Minibinder designs for a GIY-YIG domain-containing protein

The target is a GIY-YIG domain-containing protein from Bacteria candidate phyla.

Target sequence: MEEQIYAVYIMTNFENTTLYTGFSSQLKQRIWQHKQKLVPGFTQKYNLTKLVYFEVGDDYDSTLAREKQIKAGSRADKIKLIESKNPKWLDFYDEL

Starting minibinder: QDVIITEKNMHLFVKALDRQQRKDPDVNTDAILDFLGKVFFPKGGKHKPVSISEVIKRAEKKLSKKNLKVLKKALKEFEKEVKEENQ

Backbone model:
């Protein structure tokens, strides 16, 4: 049985103004879906083009709890988290 | 005059919201986006037109005072831009 990997991620637009936190068991595919505007709902309006942060885990409950924790944070909290590992705000998608 | 947010003018609202959010370090962007998703796409489908007044009424029940303040500023800017286009 293959070990399942889960991810918490933050997407943003080109201007780094809108931050969206999500959770996925298929990170690369989910980010591709965002880039293609295939994720239904209001986020399609925001051109979420860059993956600027992610964390991986092998435990569903703890990784989901982490997503909820990050999602509850202020804009400043999310920026601090992003810049702790990605001070240049690069798109990590090509590294997946 | 209660302006309606429609699919045609949504881009003006999105731009206004982006401008206001980047000015406020305390705003929770996920909370506002999740709220707006429920307002405009209640069944996960196509956009539902909603008035500015209705958005504010619902936001007063769901959003913190800090997030509500940011949303209201964005709606005021959006309303101004829509009215200027109609002149």
């Amino acid at each position: 049985m293959e070990e399942q990997i889960y991810a918490v991620y933050i997407m943003t637009n080109f201007e780094n103004t809108t931050l969206y936190t999500g959770f996925s068991s298929q990170l690369k595919q989910r980010i591709w879906q965002h880039k293609q505007k295939l994720v239904p709902g209001f986020t399609q309006k925001y051109n979420l083009t860059k993956l600027v942060y992610f964390e991986v885990g092998d435990d569903y409950d703890s990784t989901l709890a982490r997503e909820k924790q990050i999602k509850a944070g202020s804009r400043a909290d999310k920026i601090k988290l992003i810049e702790s590992k990605n001070p240049k705000w690069l798109d990590f998608y090509d590294e997946l | 005059q209660d302006v309606i947010i429609t699919e045609k003018n949504m881009h003006l609202f999105v731009k206004a919201l982006d401008r206001q959010q980047r000015k406020d370090p305390d705003v929770n962007t996920d909370a506002i986006l999740d709220f707006l998703g429920k307002v405009f796409f209640p069944k996960g489908g196509k956009h539902k037109p909603v008035s500015i007044s209705e958005v504010i009424k619902r936001a007063e029940k769901k959003l913190s005072k800090k997030n509500l303040k940011v949303l209201k500023k964005a709606l005021k800017e959006f309303e101004k831009e829509v009215k200027e286009e109609n002149q």

All structures and binding outcomes here are computed predictions, not measurements.

The first variant of the binder is D24->W + G37->L + F41->V. In the starting design, the initial baseline, D24 grazes target R75, G37 grazes target F42, and F41 rests against target G41 and F42. The variant is predicted to weaken binding. L37 now meets target F42, but V41 hardly reaches it, W24 finds no steady partner, and binder E7 loses its salt bridge to target K45. New contacts from binder L17, D18 and T29 do not compensate. Shrinking the ring at 41 is a plausible cost, though the mutations are not separated.

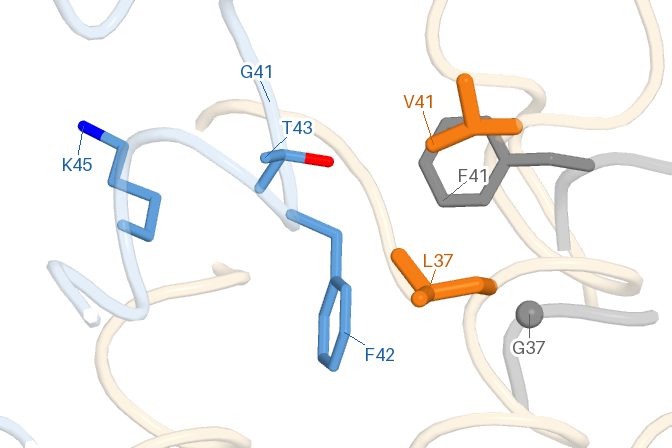
F41->V and G37->L near target G41, F42 and K45, with old side chains in gray, new ones in orange and target residues in blue. Throughout, dashed lines are the polar contacts of just the one model drawn; a bond that most other predictions lack is treated as absent in the text.

V14->Y + D30->W puts aromatics on binder helices 1 and 2. V14 touches target F42, K45 and Y46. D30 sits against target Y20, T21, K71 and K78, hydrogen bonding to the backbone and side chain of T21 and forming a salt bridge with K78. The variant scores far below the baseline and cannot be placed reliably on the target. Tryptophan cannot reproduce the carboxylate's bonds, and either ring may be too large for its site.

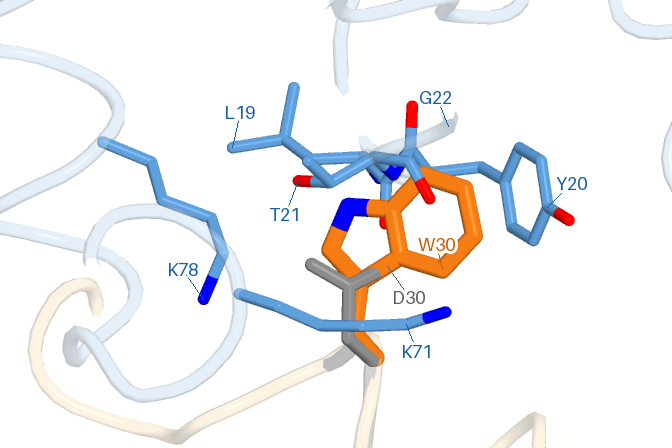
D30->W laid onto the earlier design's pose, beside target Y20, T21, K71 and K78.

P25->A + N28->I changes the binder loop between those helices. P25 makes a backbone hydrogen bond with target A76, while N28 bonds to target K78 and the backbone of K71 and A72. Predicted binding is much weaker, and the pose is uncertain. Isoleucine has no polar side-chain atoms to offer, and removing the proline may loosen the loop.

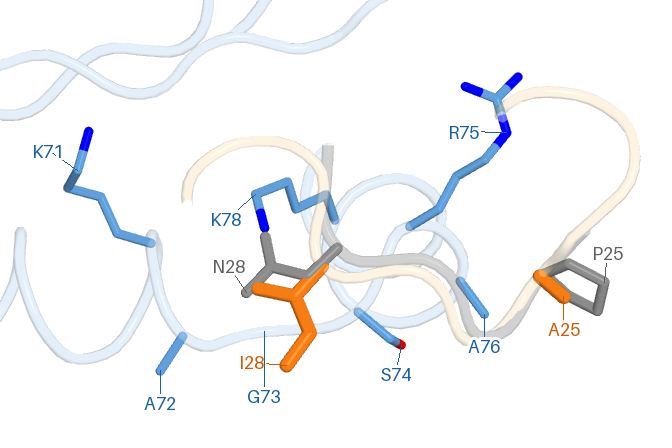
N28->I and P25->A near target K71, A72, A76 and K78.

In M10->F + D30->G + L36->A, binder M10 starts out against target F42 and K45, L36 against F42, and D30 bonded to T21 and K78. This comes out far behind in the prediction, without a dependable pose. Glycine removes the carboxylate and can destabilize a helix, while the other mutations reshape the surface around target F42. Any of these could contribute.

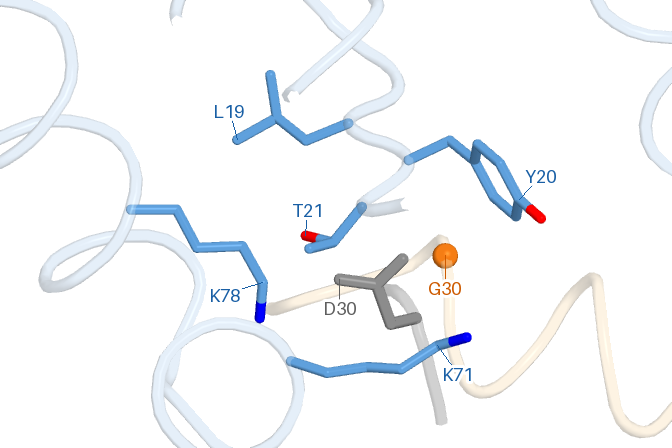
D30->G laid onto the earlier design's pose, near target T21, K71 and K78.

V14->S + D34->R replaces the binder valine that meets target F42, K45 and Y46 and the aspartate that pairs with target K71. The variant is far inferior by the score, and its placement is unresolved. Serine offers little nonpolar surface to the aromatic rings, and arginine would put a positive charge beside a lysine, so both are plausible liabilities.

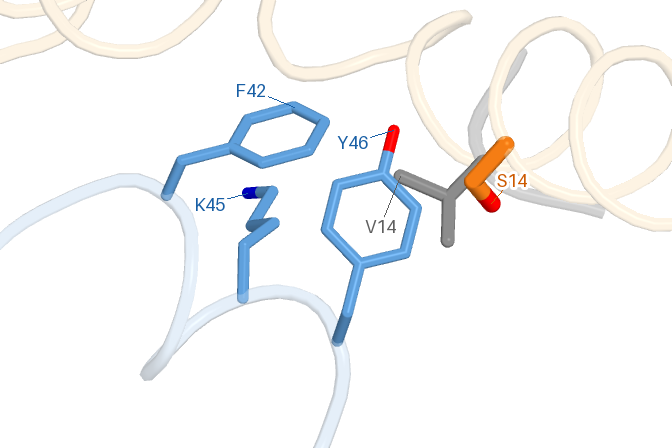
V14->S beside target F42, K45 and Y46.

E7->Q neutralizes the helix 1 glutamate that forms a salt bridge with target K45. Predicted binding is weaker. Q7 only brushes the lysine, and binder V14 loses contact with it too. Since glutamine is about the same size, the likely cause is the lost charge, with no other interaction replacing it.

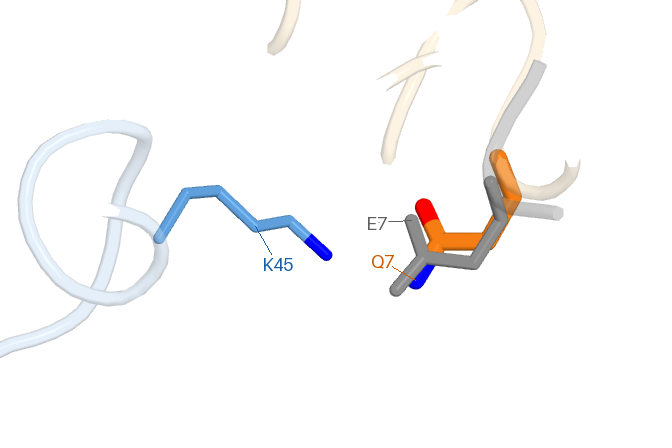
E7->Q beside target K45.

H47->Q alters a binder loop residue that has no steady contact with the target. It comes out ahead in the prediction and becomes the baseline. Q47 hydrogen bonds to target K45, while the salt bridge from binder E7 disappears. That bridge is therefore dispensable here, perhaps because the glutamine gives the lysine another polar partner.

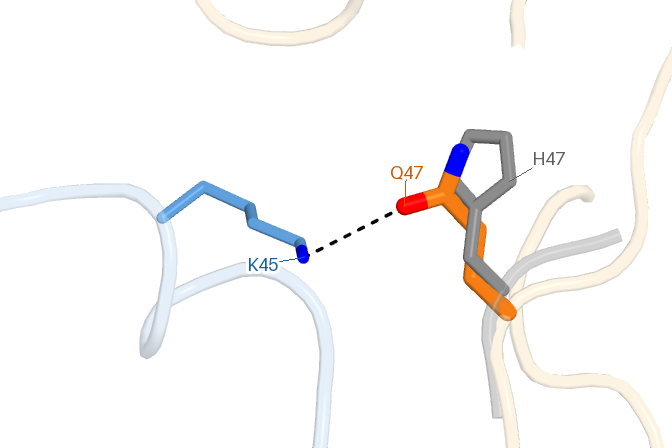
H47->Q beside target K45.

Q21->I + N67->D pairs a mutation in binder helix 1, where Q21 lightly touches target Y46 and R75, with one in helix 4, where N67 has no lasting target contact. The variant scores above the baseline, and both mutations are carried forward. I21 makes light contact with target T17, T18, Y46 and R75, and D67 stays out of the interface. Binder L17 and D18 now lie against target Y46, with D18 adding a hydrogen bond involving the backbone. Helix 1 may be seating more closely, but neither mutation can be credited alone.

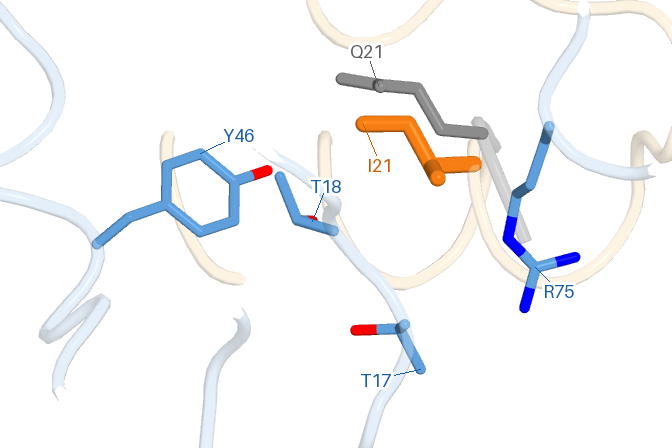
Q21->I among target T17, T18, Y46 and R75.

R22->A + L36->V + P49->A trims three binder side chains. R22 rests on target T17, L36 rests on target F42, and the loop residue P49 has no regular partner. The combination is predicted to strengthen binding and is kept as the baseline. A22 and V36 retain their predecessors' contacts, and A49 remains uninvolved. Binder V14 and L17 gain contact with target F42, and I21 settles onto target T18, while V14 leaves target K45 and binder F40 leaves target F42. Smaller side chains may let helix 1 fit better, although the individual contributions are unknown.

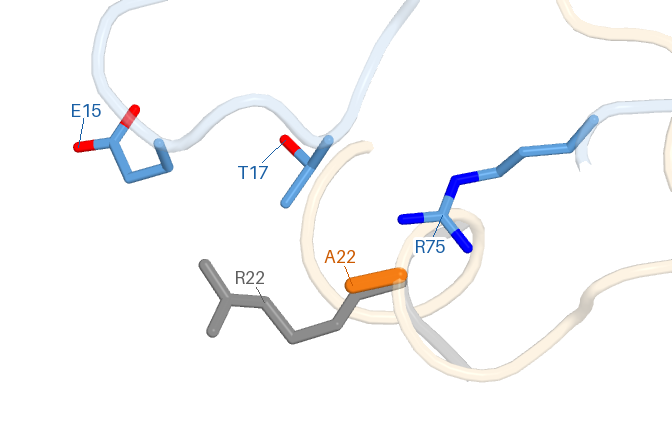
R22->A near target E15, T17 and R75.

D18->A + F41->H changes both a polar and an aromatic binder contact. D18 hydrogen bonds to target N13, T17 and T18 and engages Y46, though it lies near the like charge of E15. F41 covers target G41, F42 and K45. The variant scores far below the baseline, with no trustworthy pose. Alanine gives up the side-chain hydrogen bonds and histidine makes a nonpolar contact more polar, which probably outweighs any relief of repulsion.

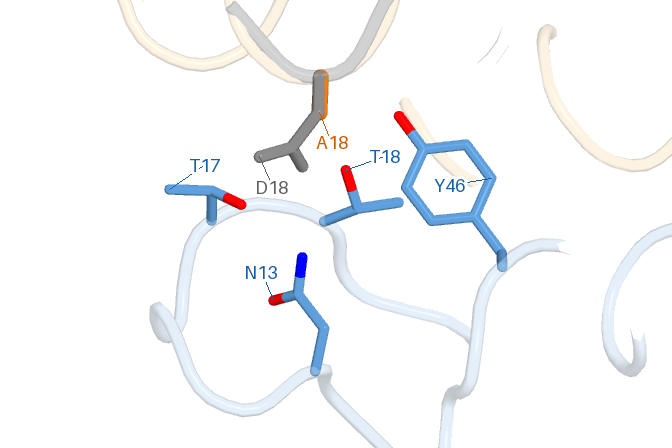
D18->A laid onto the earlier design's pose, near target N13, T17, T18 and Y46.

F41->L changes only the binder ring that lies over target G41, F42 and K45. It is inferior by the score. L41 keeps G41 and F42 but not K45. Binder V14 regains target K45 and binder F40 regains target F42, yet L17 loses F42 and D18 loses its interactions with target Y46. Hydrophobicity alone seems insufficient at 41, where the shape of phenylalanine may help position the neighboring contacts.

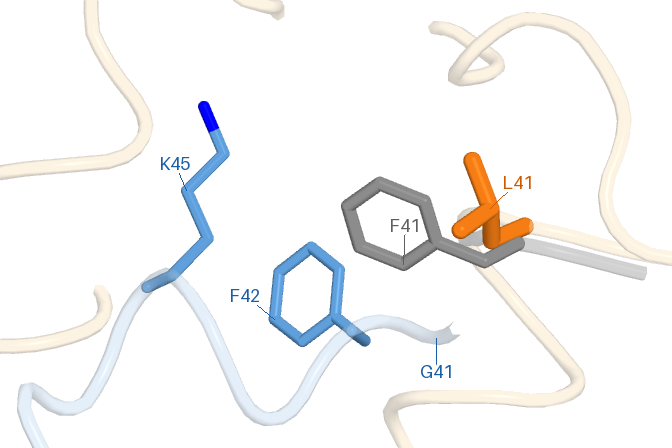
F41->L beside target G41, F42 and K45.

N28->Y replaces the binder loop amide that bonds to target K78 and the backbone of K71 and A72. On its own, it is predicted to weaken binding greatly. The tyrosine lies along target A72, G73 and S74 without those hydrogen bonds, and binder D30 no longer sits snugly against target K78. This site appears to need a compact polar group more than added surface, which also fits the earlier variant containing I28.

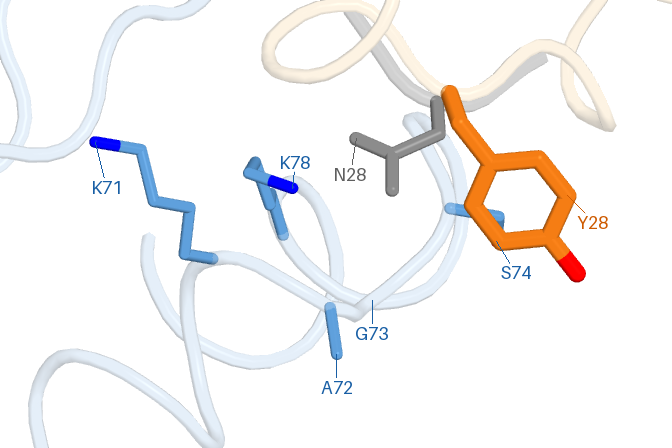
N28->Y near target K71, A72, G73, S74 and K78.

V14->S + D18->N + A22->R runs along one face of binder helix 1. V14 touches target F42 and Y46, D18 bonds to target N13, T17 and T18, and A22 touches T17. Predicted binding is much weaker, with no settled placement. Arginine at 22 was compatible with a defined pose in earlier baselines, so suspicion falls more on the polar serine or on asparagine's altered pattern of donors and acceptors.

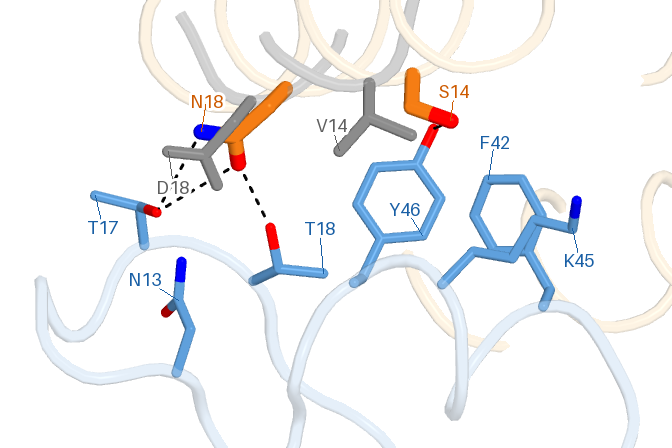
D18->N and V14->S near target N13, T17, T18, F42 and Y46.

L17->E + V36->G alters two binder residues that contact target F42, with L17 also reaching target Y46. The variant comes out far behind in the prediction, and its position on the target is uncertain. A likely explanation is that glutamate puts charge against the aromatic patch while glycine removes nonpolar cover and may loosen helix 2.

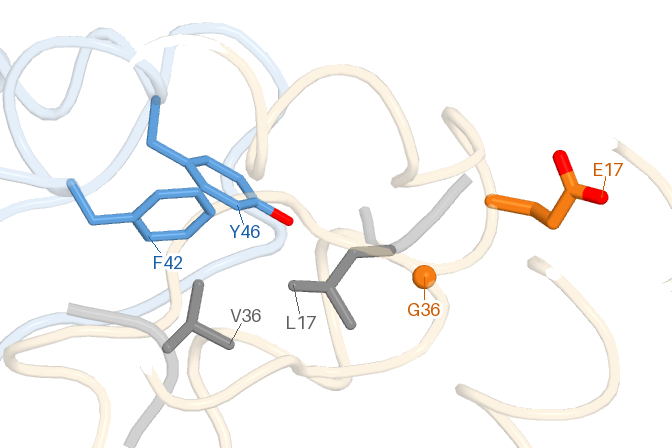
L17->E and V36->G laid onto the earlier design's pose, beside target F42 and Y46.

A22->Q lengthens the binder side chain resting on target T17. It scores far below the baseline. Q22 still touches T17, but binder I21 loses its fit against target T18 and binder P25 loses a backbone hydrogen bond with target R75. Binder D18 is also no longer close to target E15. A shift around the end of helix 1 is possible, but these contacts do not fully explain so large a drop, especially as the longer arginine was accommodated earlier.

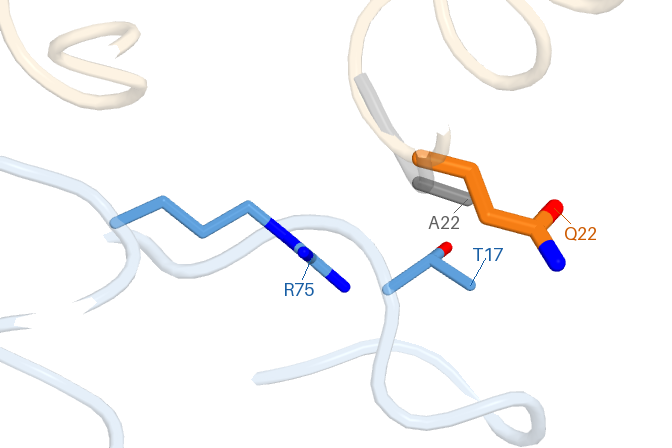
A22->Q near target T17 and R75.

D26->S + N28->D + F41->Y involves three binder loop positions. D26 skims target S74, N28 bonds to target K71, A72 and K78, and F41 lies over target G41, F42 and K45. The variant is far inferior by the score and yields no reliable pose. Aspartate could pair with K78, but it cannot donate hydrogen bonds to backbone carbonyls as asparagine can. That is a reasonable suspect, though the other two mutations are not cleared.

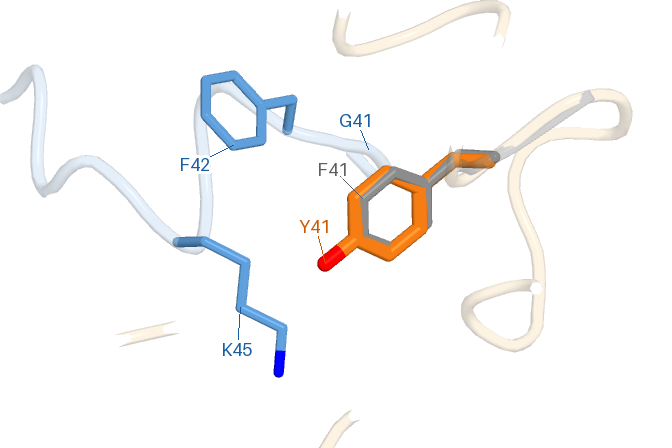
F41->Y laid onto the earlier design's pose, beside target G41, F42 and K45.

L17->Y + I21->L exchanges hydrophobic residues in binder helix 1, where L17 meets target F42 and Y46 and I21 meets target T18. Predicted binding is much weaker. Y17 leaves the aromatic pair and only grazes target T18, while L21 contacts T17 and T18. Further along, binder A22 loses target T17, P25 loses its backbone bond with target R75, and D34 loses its salt bridge with target K71. The tyrosine may not fit the leucine's space, but its effect is not isolated.

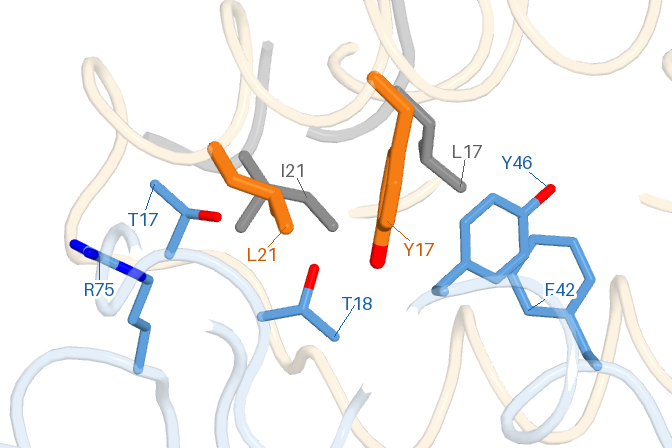
I21->L and L17->Y near target T17, T18, F42 and Y46.

V14->I + V27->I + D30->E adds a carbon to each of three binder side chains. V14 contacts target F42 and Y46, V27 lies against target R75 and shares a backbone hydrogen bond with it, and D30 bonds to target T21 and K78. This is predicted to weaken binding greatly, and the pose is no longer well defined. Since the chemistry is conserved, the result suggests tight geometry at one or more sites. Glutamate, for example, may overshoot the partners that aspartate reaches.

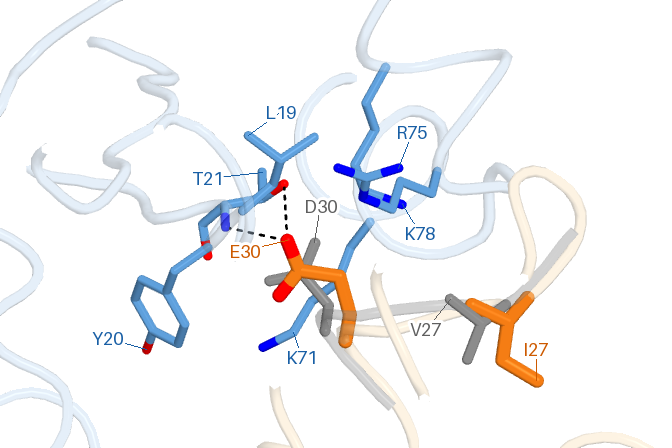
D30->E and V27->I near target T21, K71, R75 and K78.

I21->E + D24->E places glutamates where binder I21 rests on target T18 and D24 just reaches target R75. The variant scores far below the baseline and has no dependable placement. Although target R75 is nearby, any attraction may be outweighed by putting a charge in the isoleucine's nonpolar contact. The longer side chain at 24 could also play a part.

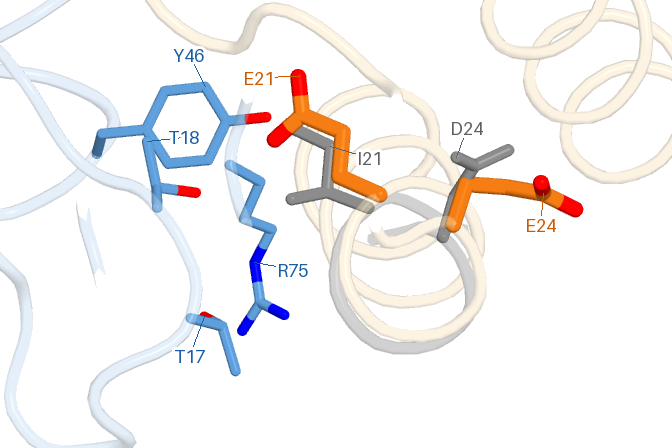
I21->E and D24->E near target T17, T18, Y46 and R75.

The best design overall carries Q21->I + R22->A + L36->V + H47->Q + P49->A + N67->D. It scores far above the starting design, and its predicted interface is confident.

Final minibinder: QDVIITEKNMHLFVKALDRQIAKDPDVNTDAILDFVGKVFFPKGGKQKAVSISEVIKRAEKKLSKKDLKVLKKALKEFEKEVKEENQ

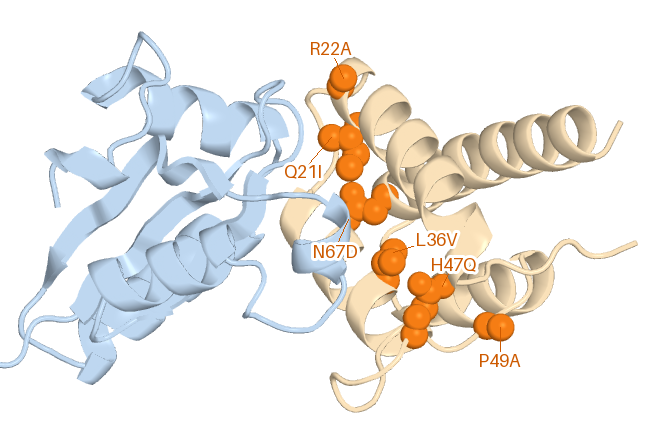
The final complex, with the target in pale blue, the binder in pale orange and side chains that differ from the start as orange spheres.

The predictions favor a closely fitted nonpolar surface around target F42 and Y46. Binder M10, F13, V14, L17, L33, V36 and F41 supply it, with V14, L17 and L33 reaching both rings. Phenylalanine is preferred to leucine at 41, and variants with charged, small polar or larger residues at 14 or 17 all fall behind, though always in combination with other mutations. Beside target T17 and T18, the favored arrangement is binder D18 for hydrogen bonds, a nonpolar I21 and a small A22, where glutamine is costly.

The predictions also favor keeping short polar side chains toward target T21, K71, A72 and K78. Binder N28 has the most direct support, while D30 and D34 provide salt bridges that no mutation tried at those positions improves on. Binder P25, V27 and T29 hold the target backbone at R75, A76 and L19, so the shape of that stretch is worth preserving. The partner for target K45 is less settled: Q47 helps when introduced, but neither its hydrogen bond nor the E7 salt bridge is among the final design's contacts. The changes to avoid are those that trade fitted hydrogen bonds for bulk or that crowd, strip or charge the surface covering the target's aromatic pair.